Biochemist: Which surface of this peptidylprolyl isomerase does the antibody Fv cover? Numbering runs sequentially along each chain, with no antibody scheme.

Target: MGVIREVLSAGDGQNFPKPGDQITMHYTGTLESGAKFDSSRDRNEPFVCNIGVGQLIKGWDEGVPQMSLGERAKLTISSDYGYGARGVPGLIPGGATLIFDVQLLKIN

Starting design: VH: QVQLVQSGAEVKKPGSSVKVSCKASGYTNLVQISHWVRQAPGQGLEWIGVIEPAYGRPAYNQKFKGRATITADKSTSTAYMELSSLRSEDTAVYYCARLFVDILRIDYGFLVWGQGTLVTVSS VL: QIQLTQSPSSLSASVGDRVTITCSASSSIDLDYWYQQKPGKAPKAWIYKTSNLASGVPSRFSGSGSGTDYTLTISSLQPEDFATYYCQQSDYYPFTFGGGTKVEIK

This is the structural model for those sequences.
Amino acid sequence: MGVIREVLSAGDGQNFPKPGDQITMHYTGTLESGAKFDSSRDRNEPFVCNIGVGQLIKGWDEGVPQMSLGERAKLTISSDYGYGARGVPGLIPGGATLIFDVQLLKIN
Amino acid sequence: QVQLVQSGAEVKKPGSSVKVSCKASGYTNLVQISHWVRQAPGQGLEWIGVIEPAYGRPAYNQKFKGRATITADKSTSTAYMELSSLRSEDTAVYYCARLFVDILRIDYGFLVWGQGTLVTVSS
Amino acid sequence: QIQLTQSPSSLSASVGDRVTITCSASSSIDLDYWYQQKPGKAPKAWIYKTSNLASGVPSRFSGSGSGTDYTLTISSLQPEDFATYYCQQSDYYPFTFGGGTKVEIK
């Protein structure tokens, strides 16, 4: 339930995003089956957003602030923290658990 | 402003195939989910299927499974729908409708329709 | 598959009239879109997610409903509102549309 973070590569352990911070990330999103639905790495363009302010799916807004700068992690996000019962028609089934391989590249 | 431009009208004989294209103009980093819908003369709207060009698979209305093939070319932002074994009842305007979504920002998305492609099947 | 039944199939009304169109689903859904379509043109997204007006849609339009029963209402019909209106669900494949309601000016 919610978001589960598993550290793949440690960050600095000291610098964490605060609500409203601008962050730069790479991510790869997959379904439990392993099917990829999106990746900033495939675009070779880091994703820039403001974290913790309700702009993103709930699993990111709650999971990413736990990461320190430079950390790479796996976020496992239940559907109620993702796209819910509806999903994204044509791409993500309703009720899907999402798996994100994320790396926090920059804070502000 | 994103626009969808479809290929031109076609006249086809029964038993042949038609391939309609739908190209997005304008710049976007958004995920694009392309739907195909048709409308026979004087009739309502009928969903054919959907594809997300990068990572998704096509899904089809079972009515068209086996005859419809939906494909996409991400490099040109173009989706295609091919319908084989044409019959007179396939005469319709074929529309593409594309949902543009920022996959992580659940509040961001919009739906655009192409102008339609008339396909006439007659002997 | 989910059947959407629109009522009425057509109506004729005067400028200024209140118009109500219904869309009934064969099982419970969250209605995705209402479209407006004028003759010879592609449909336009008019109302999304049951009640949200698409950009540029006049405030005289509203949508409501839940479960199996949905409505589109025009509070004061204008000449530019004559069109056919379609409801659509996208909860279950195949995605389906209502049969349409043609609104004509008397």

Structural biologist: It covers a pocket lined with aromatic residues and the loops around it. The structures and the scores behind each outcome are computed, and no experiment confirms them.

Biochemist: What does heavy Tyr55Glu do?

Structural biologist: This CDR-H2 tyrosine lies against target Lys36, Phe37 and Asp38 and hydrogen-bonds to Asp42. Computed binding hardly moves, so the start remains the working design. Glutamate only grazes Lys36, but new contacts elsewhere may compensate.

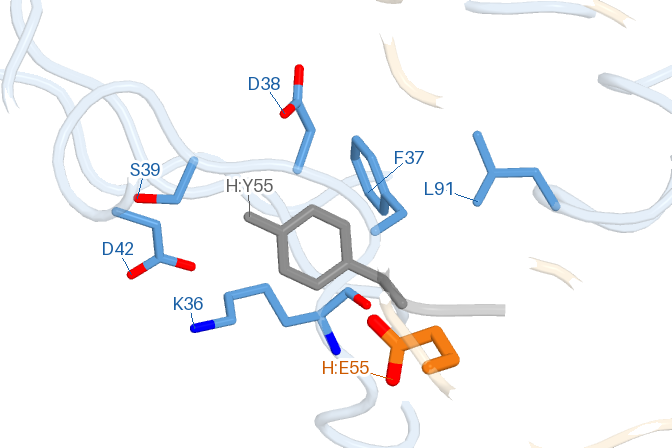
Heavy Tyr55Glu, old side chain gray and new orange, with target Lys36, Phe37, Asp38 and Asp42 in blue. In every panel, a dashed line is a polar contact in that particular model; only those that persist from model to model count as bonds in the text.

Biochemist: And heavy Leu104Thr?

Structural biologist: The CDR-H3 leucine sits in the pocket among target Tyr27, Phe47, Trp60 and Phe100, its backbone hydrogen-bonded to Ile57. The edit is predicted to be harmless, but isn't kept. Threonine loses only Phe100, so a smaller side chain apparently suffices.

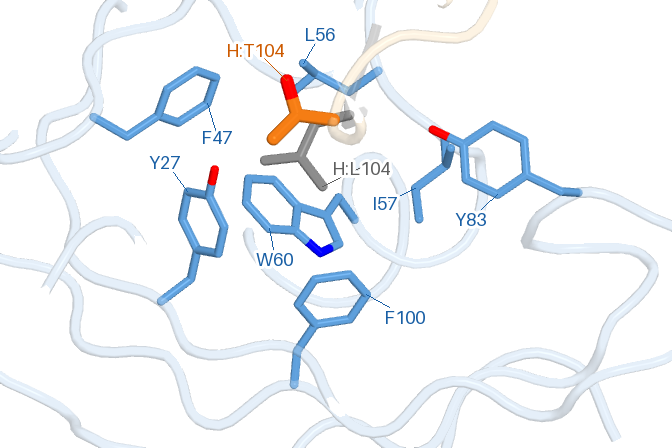
Heavy Leu104Thr with target Tyr27, Phe47, Trp60 and Phe100.

Biochemist: What about light Asp91Asn?

Structural biologist: The aspartate, in CDR-L3, has no stable target contact. The modelled interface improves, making this the working design. Asparagine merely brushes target Ala85, Arg86 and Gly94, but light Asp30, Lys49 and Thr50 now engage Arg86, suggesting an indirect benefit.

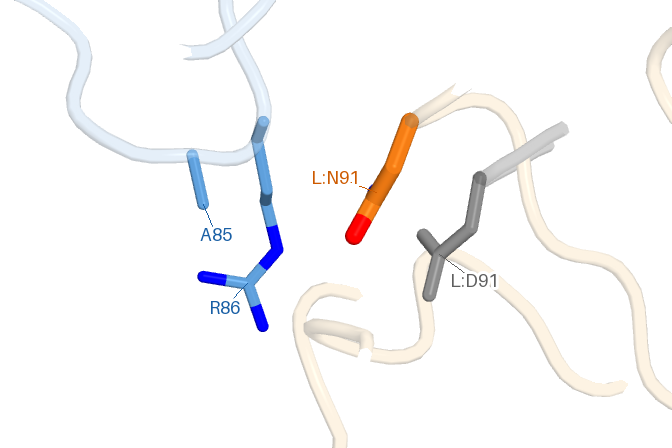
Light Asp91Asn with target Ala85 and Arg86.

Biochemist: How does heavy Leu104Tyr + light Phe95Met fare?

Structural biologist: The leucine occupies the pocket, and the CDR-L3 phenylalanine rests on target Pro89. The pair scores below the working design. Tyrosine gains a hydrogen bond to target Asp38 but loses Phe100, and methionine lets go of Pro89. Either edit could be responsible.

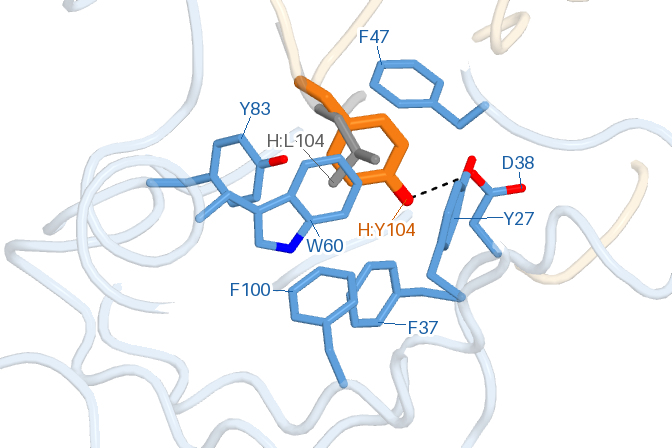
Heavy Leu104Tyr with target Tyr27, Asp38, Trp60 and Phe100.

Biochemist: And heavy Ile33Leu + light Asp30Ser?

Structural biologist: The CDR-H1 isoleucine touches target Gly90 and Leu91, the CDR-L1 aspartate target Arg86. Computed binding goes down. Both replacements keep those partners, though heavy Val50 loses Gly90. Removing a negative charge beside arginine may hurt, as may the altered branching.

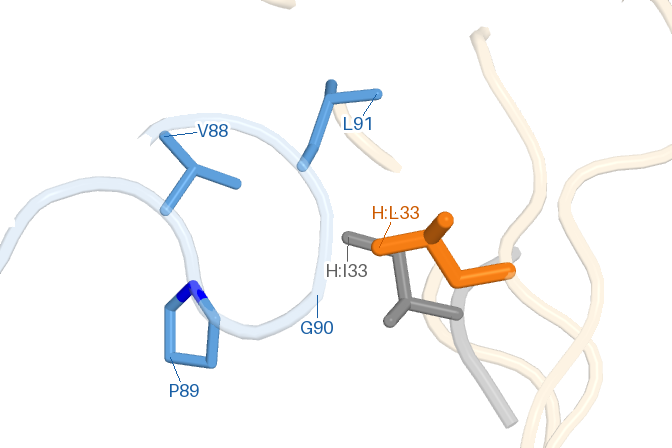
Heavy Ile33Leu with target Gly90 and Leu91.

Biochemist: What happens with heavy Tyr108Ser?

Structural biologist: This CDR-H3 tyrosine leans on target Val88. The modelled interface improves greatly, and the edit joins the working design. Serine makes no lasting contact, but heavy Ile103 now lies against target Tyr83, heavy Leu104 against Ile57, and heavy Asn29 hydrogen-bonds to Glu45. Some contacts with target Val88 and Gly90 disappear. Removing the ring may let the loop settle better into the pocket.

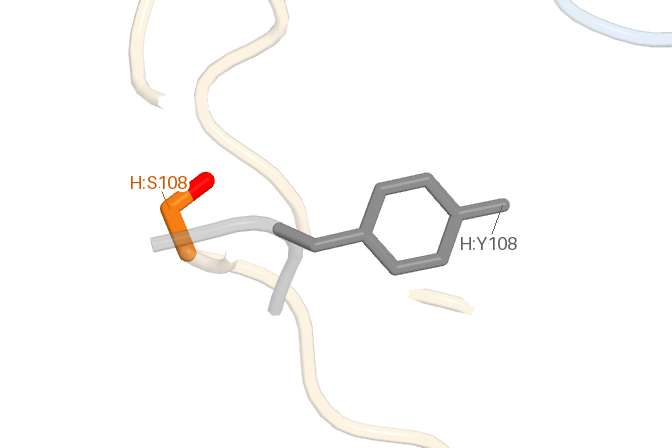
Heavy Tyr108Ser, with the old binder laid onto the new pose.

Biochemist: And heavy Asn29Lys + heavy Ile33Met?

Structural biologist: In CDR-H1, the asparagine touches target Arg43 and bonds to Glu45, while the isoleucine now skims Val88 and Pro89. This design is inferior by the score. Lysine forms a salt bridge with Glu45 and methionine meets Val88, but light-chain contacts with Arg86 and Pro89 are lost, perhaps outweighing those gains.

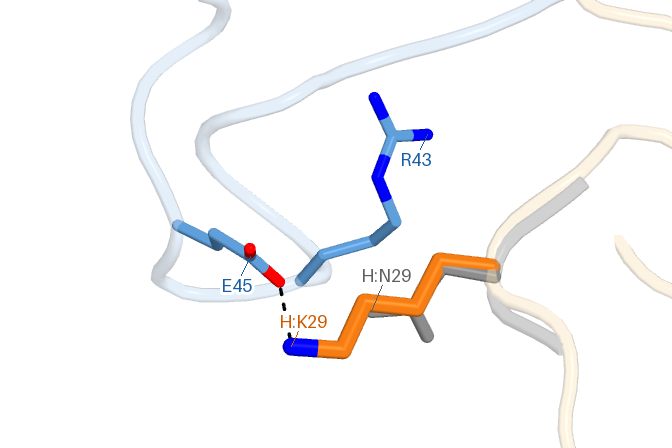
Heavy Asn29Lys with target Arg43 and Glu45.

Biochemist: What does light Ser90Leu do?

Structural biologist: This CDR-L3 serine hydrogen-bonds through its backbone to target Arg86. The design scores about level, so serine stays. Leucine reaches target Pro89 as light Tyr93 leaves it, plausibly an even trade.

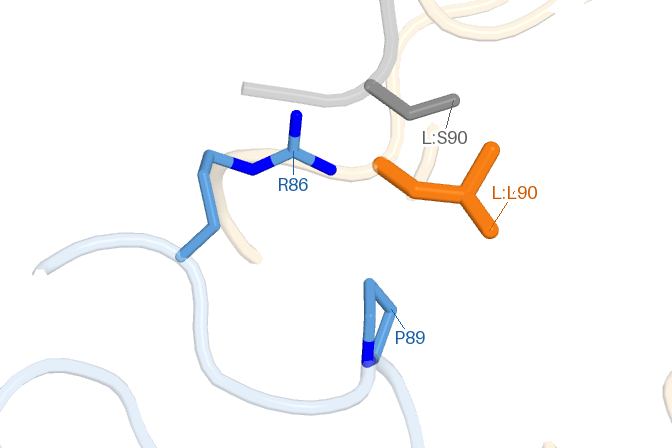
Light Ser90Leu with target Arg86 and Pro89.

Biochemist: And heavy Asp107Gly?

Structural biologist: The CDR-H3 aspartate has no regular partner on the target. Computed binding is essentially unchanged, and the edit is left out. Glycine has no partner either, which probably explains it.

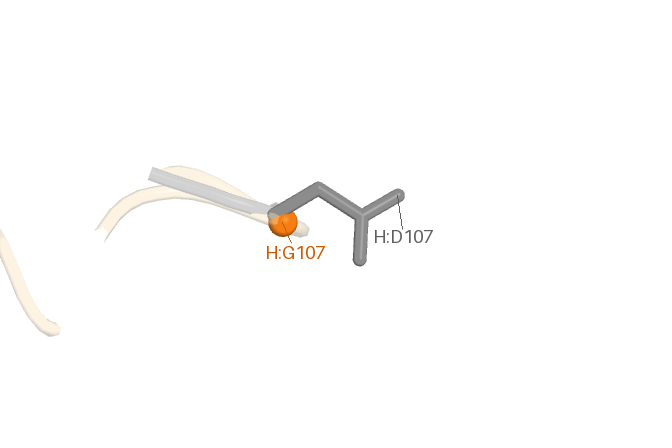
Heavy Asp107Gly, with no target residue close enough to draw.

Biochemist: How about heavy Pro53Ile + light Ser90Leu?

Structural biologist: The CDR-H2 proline makes no sustained contact, and the serine has its backbone bond to target Arg86. The pair is superior by the score, and both are carried forward. Leucine keeps that bond and adds Pro89, while isoleucine stays off the target. Light Asp30 gains a salt bridge to Arg86, and heavy Val31 and Ile33 reach target Asp38 and Leu91, though light Tyr93 loses contacts. Since Ser90Leu alone is neutral, replacing proline may help neighbouring loops adjust, by itself or together with leucine.

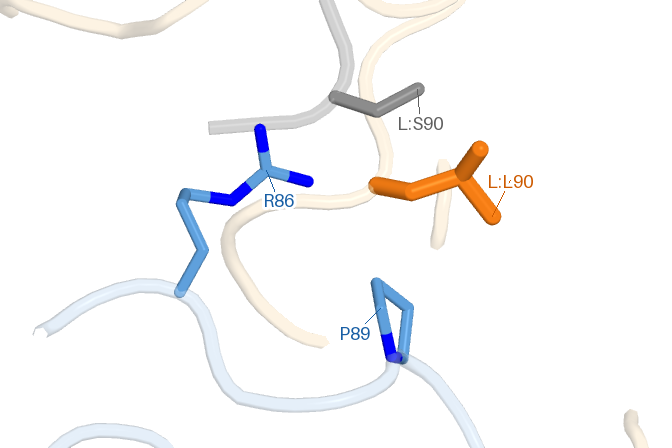
Light Ser90Leu, one edit of the pair, with target Arg86 and Pro89.

Biochemist: What of heavy Leu104Phe?

Structural biologist: Leucine contacts the pocket's aromatic rings and target Ile57. The modelled interface deteriorates. Phenylalanine keeps the rings and touches Leu56 but loses the backbone bond to Ile57, and heavy Arg105 loses target Phe47 and Val48. The extra bulk probably displaces the loop.

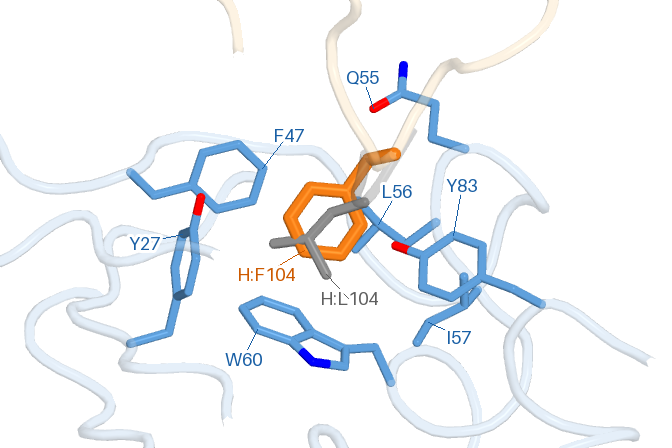
Heavy Leu104Phe with target Phe47, Leu56, Ile57 and Trp60.

Biochemist: And heavy Arg57Gln?

Structural biologist: This CDR-H2 arginine hydrogen-bonds to the backbone of target Lys36. The edit is predicted to be harmless, though arginine is retained. Glutamine drops the bond, which suggests it contributes little.

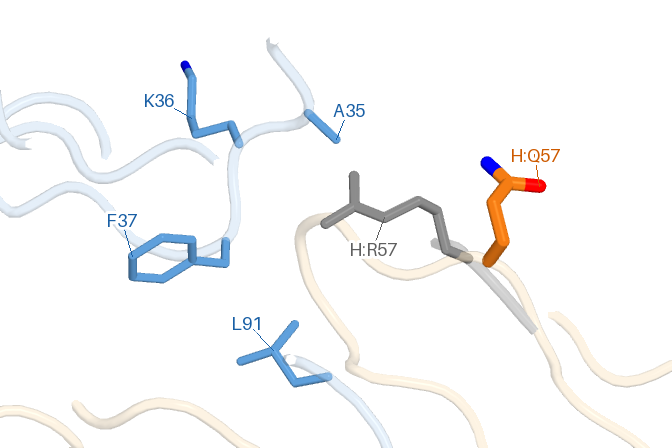
Heavy Arg57Gln with target Ala35, Lys36 and Phe37.

Biochemist: How does heavy Leu104Arg compare?

Structural biologist: The leucine, again, is nestled among the target's aromatic residues and Ile57. Computed binding goes down. Arginine preserves the backbone bond but loses Phe100 and brings positive charge near target Arg43. A long, charged side chain likely suits this greasy pocket poorly.

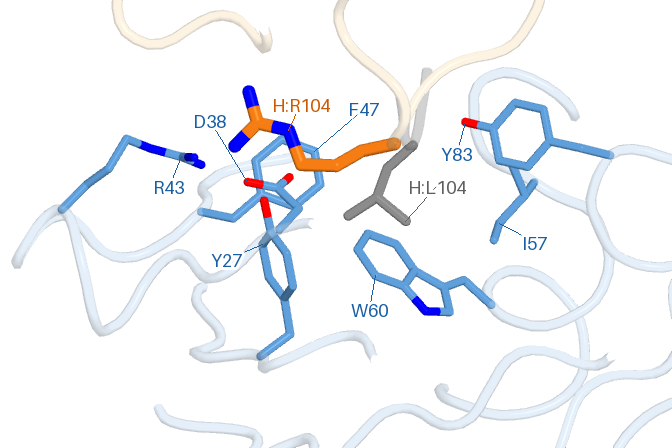
Heavy Leu104Arg with target Tyr27, Arg43, Phe47 and Trp60.

Biochemist: And light Asn91Ser?

Structural biologist: The asparagine now rests against target Arg86. The score barely shifts, and the working design stands. Serine loses that contact, and light Leu90 its backbone bond, so the earlier gain may owe more to removing aspartate than to adding asparagine.

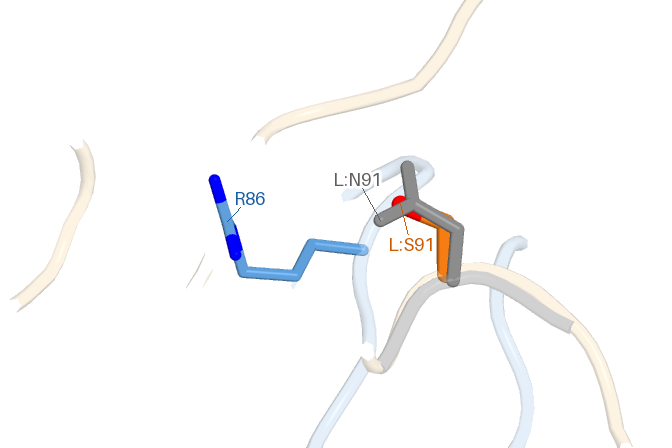
Light Asn91Ser with target Arg86.

Biochemist: What about heavy Asn29Met?

Structural biologist: Asparagine touches target Arg43 and Glu45, hydrogen-bonding to the latter. Computed binding holds steady, and the edit isn't adopted. Methionine touches both and bonds through its backbone to Arg43 instead, apparently a fair exchange.

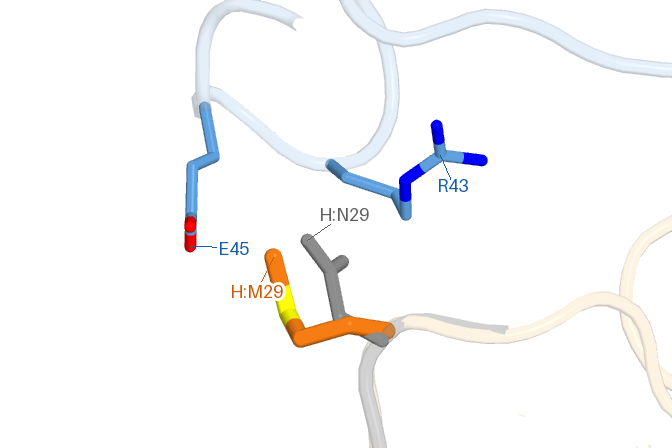
Heavy Asn29Met with target Arg43 and Glu45.

Biochemist: And light Leu90Trp + light Asn91Glu?

Structural biologist: Both old residues contact target Arg86, and leucine also meets Pro89. The pair scores on a par with the working design and isn't kept. Glutamate forms a salt bridge with Arg86, while tryptophan only grazes it and leaves Pro89. The effects may cancel.

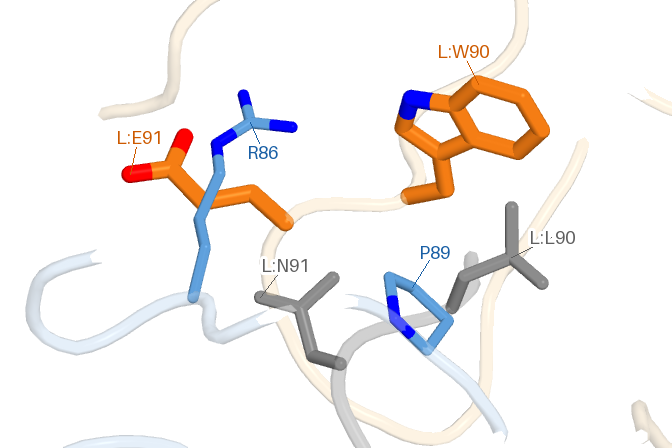
Light Leu90Trp + light Asn91Glu with target Arg86 and Pro89.

Biochemist: Which design is best overall?

Structural biologist: The one with heavy Pro53Ile + heavy Tyr108Ser + light Ser90Leu + light Asp91Asn. It scores far above the start, and its interface is predicted with confidence.

Final design: VH: QVQLVQSGAEVKKPGSSVKVSCKASGYTNLVQISHWVRQAPGQGLEWIGVIEIAYGRPAYNQKFKGRATITADKSTSTAYMELSSLRSEDTAVYYCARLFVDILRIDSGFLVWGQGTLVTVSS VL: QIQLTQSPSSLSASVGDRVTITCSASSSIDLDYWYQQKPGKAPKAWIYKTSNLASGVPSRFSGSGSGTDYTLTISSLQPEDFATYYCQQLNYYPFTFGGGTKVEIK

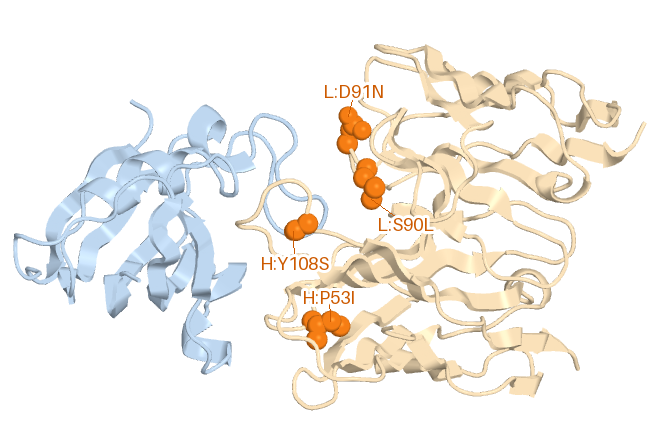
The final complex, target pale blue and binder pale orange, with side chains that differ from the start as orange spheres.

Biochemist: So what does this target want from a binder?

Structural biologist: The predictions favor a CDR-H3 that reaches the pocket with heavy Ile103, Leu104 and Ile106, making backbone hydrogen bonds to target Tyr83, Ile57 and Gln55. Heavy 104 suits a modest, uncharged side chain, leucine or threonine. Phenylalanine and arginine are best avoided there, and tyrosine is suspect, though seen only in a pair. At heavy 108, a small serine is strongly preferred to tyrosine.

Around the pocket, the favored design holds target Arg86 with acidic light Asp30 and Asp32, and covers Pro89 with hydrophobic light Leu90 and Phe95. That leucine shows a predicted benefit only alongside heavy Ile53. Light 91 does better as asparagine than aspartate, with serine also tolerated. Heavy 29, 55, 57 and 107 each accept a substitution, and an added salt bridge is no guarantee of better computed binding.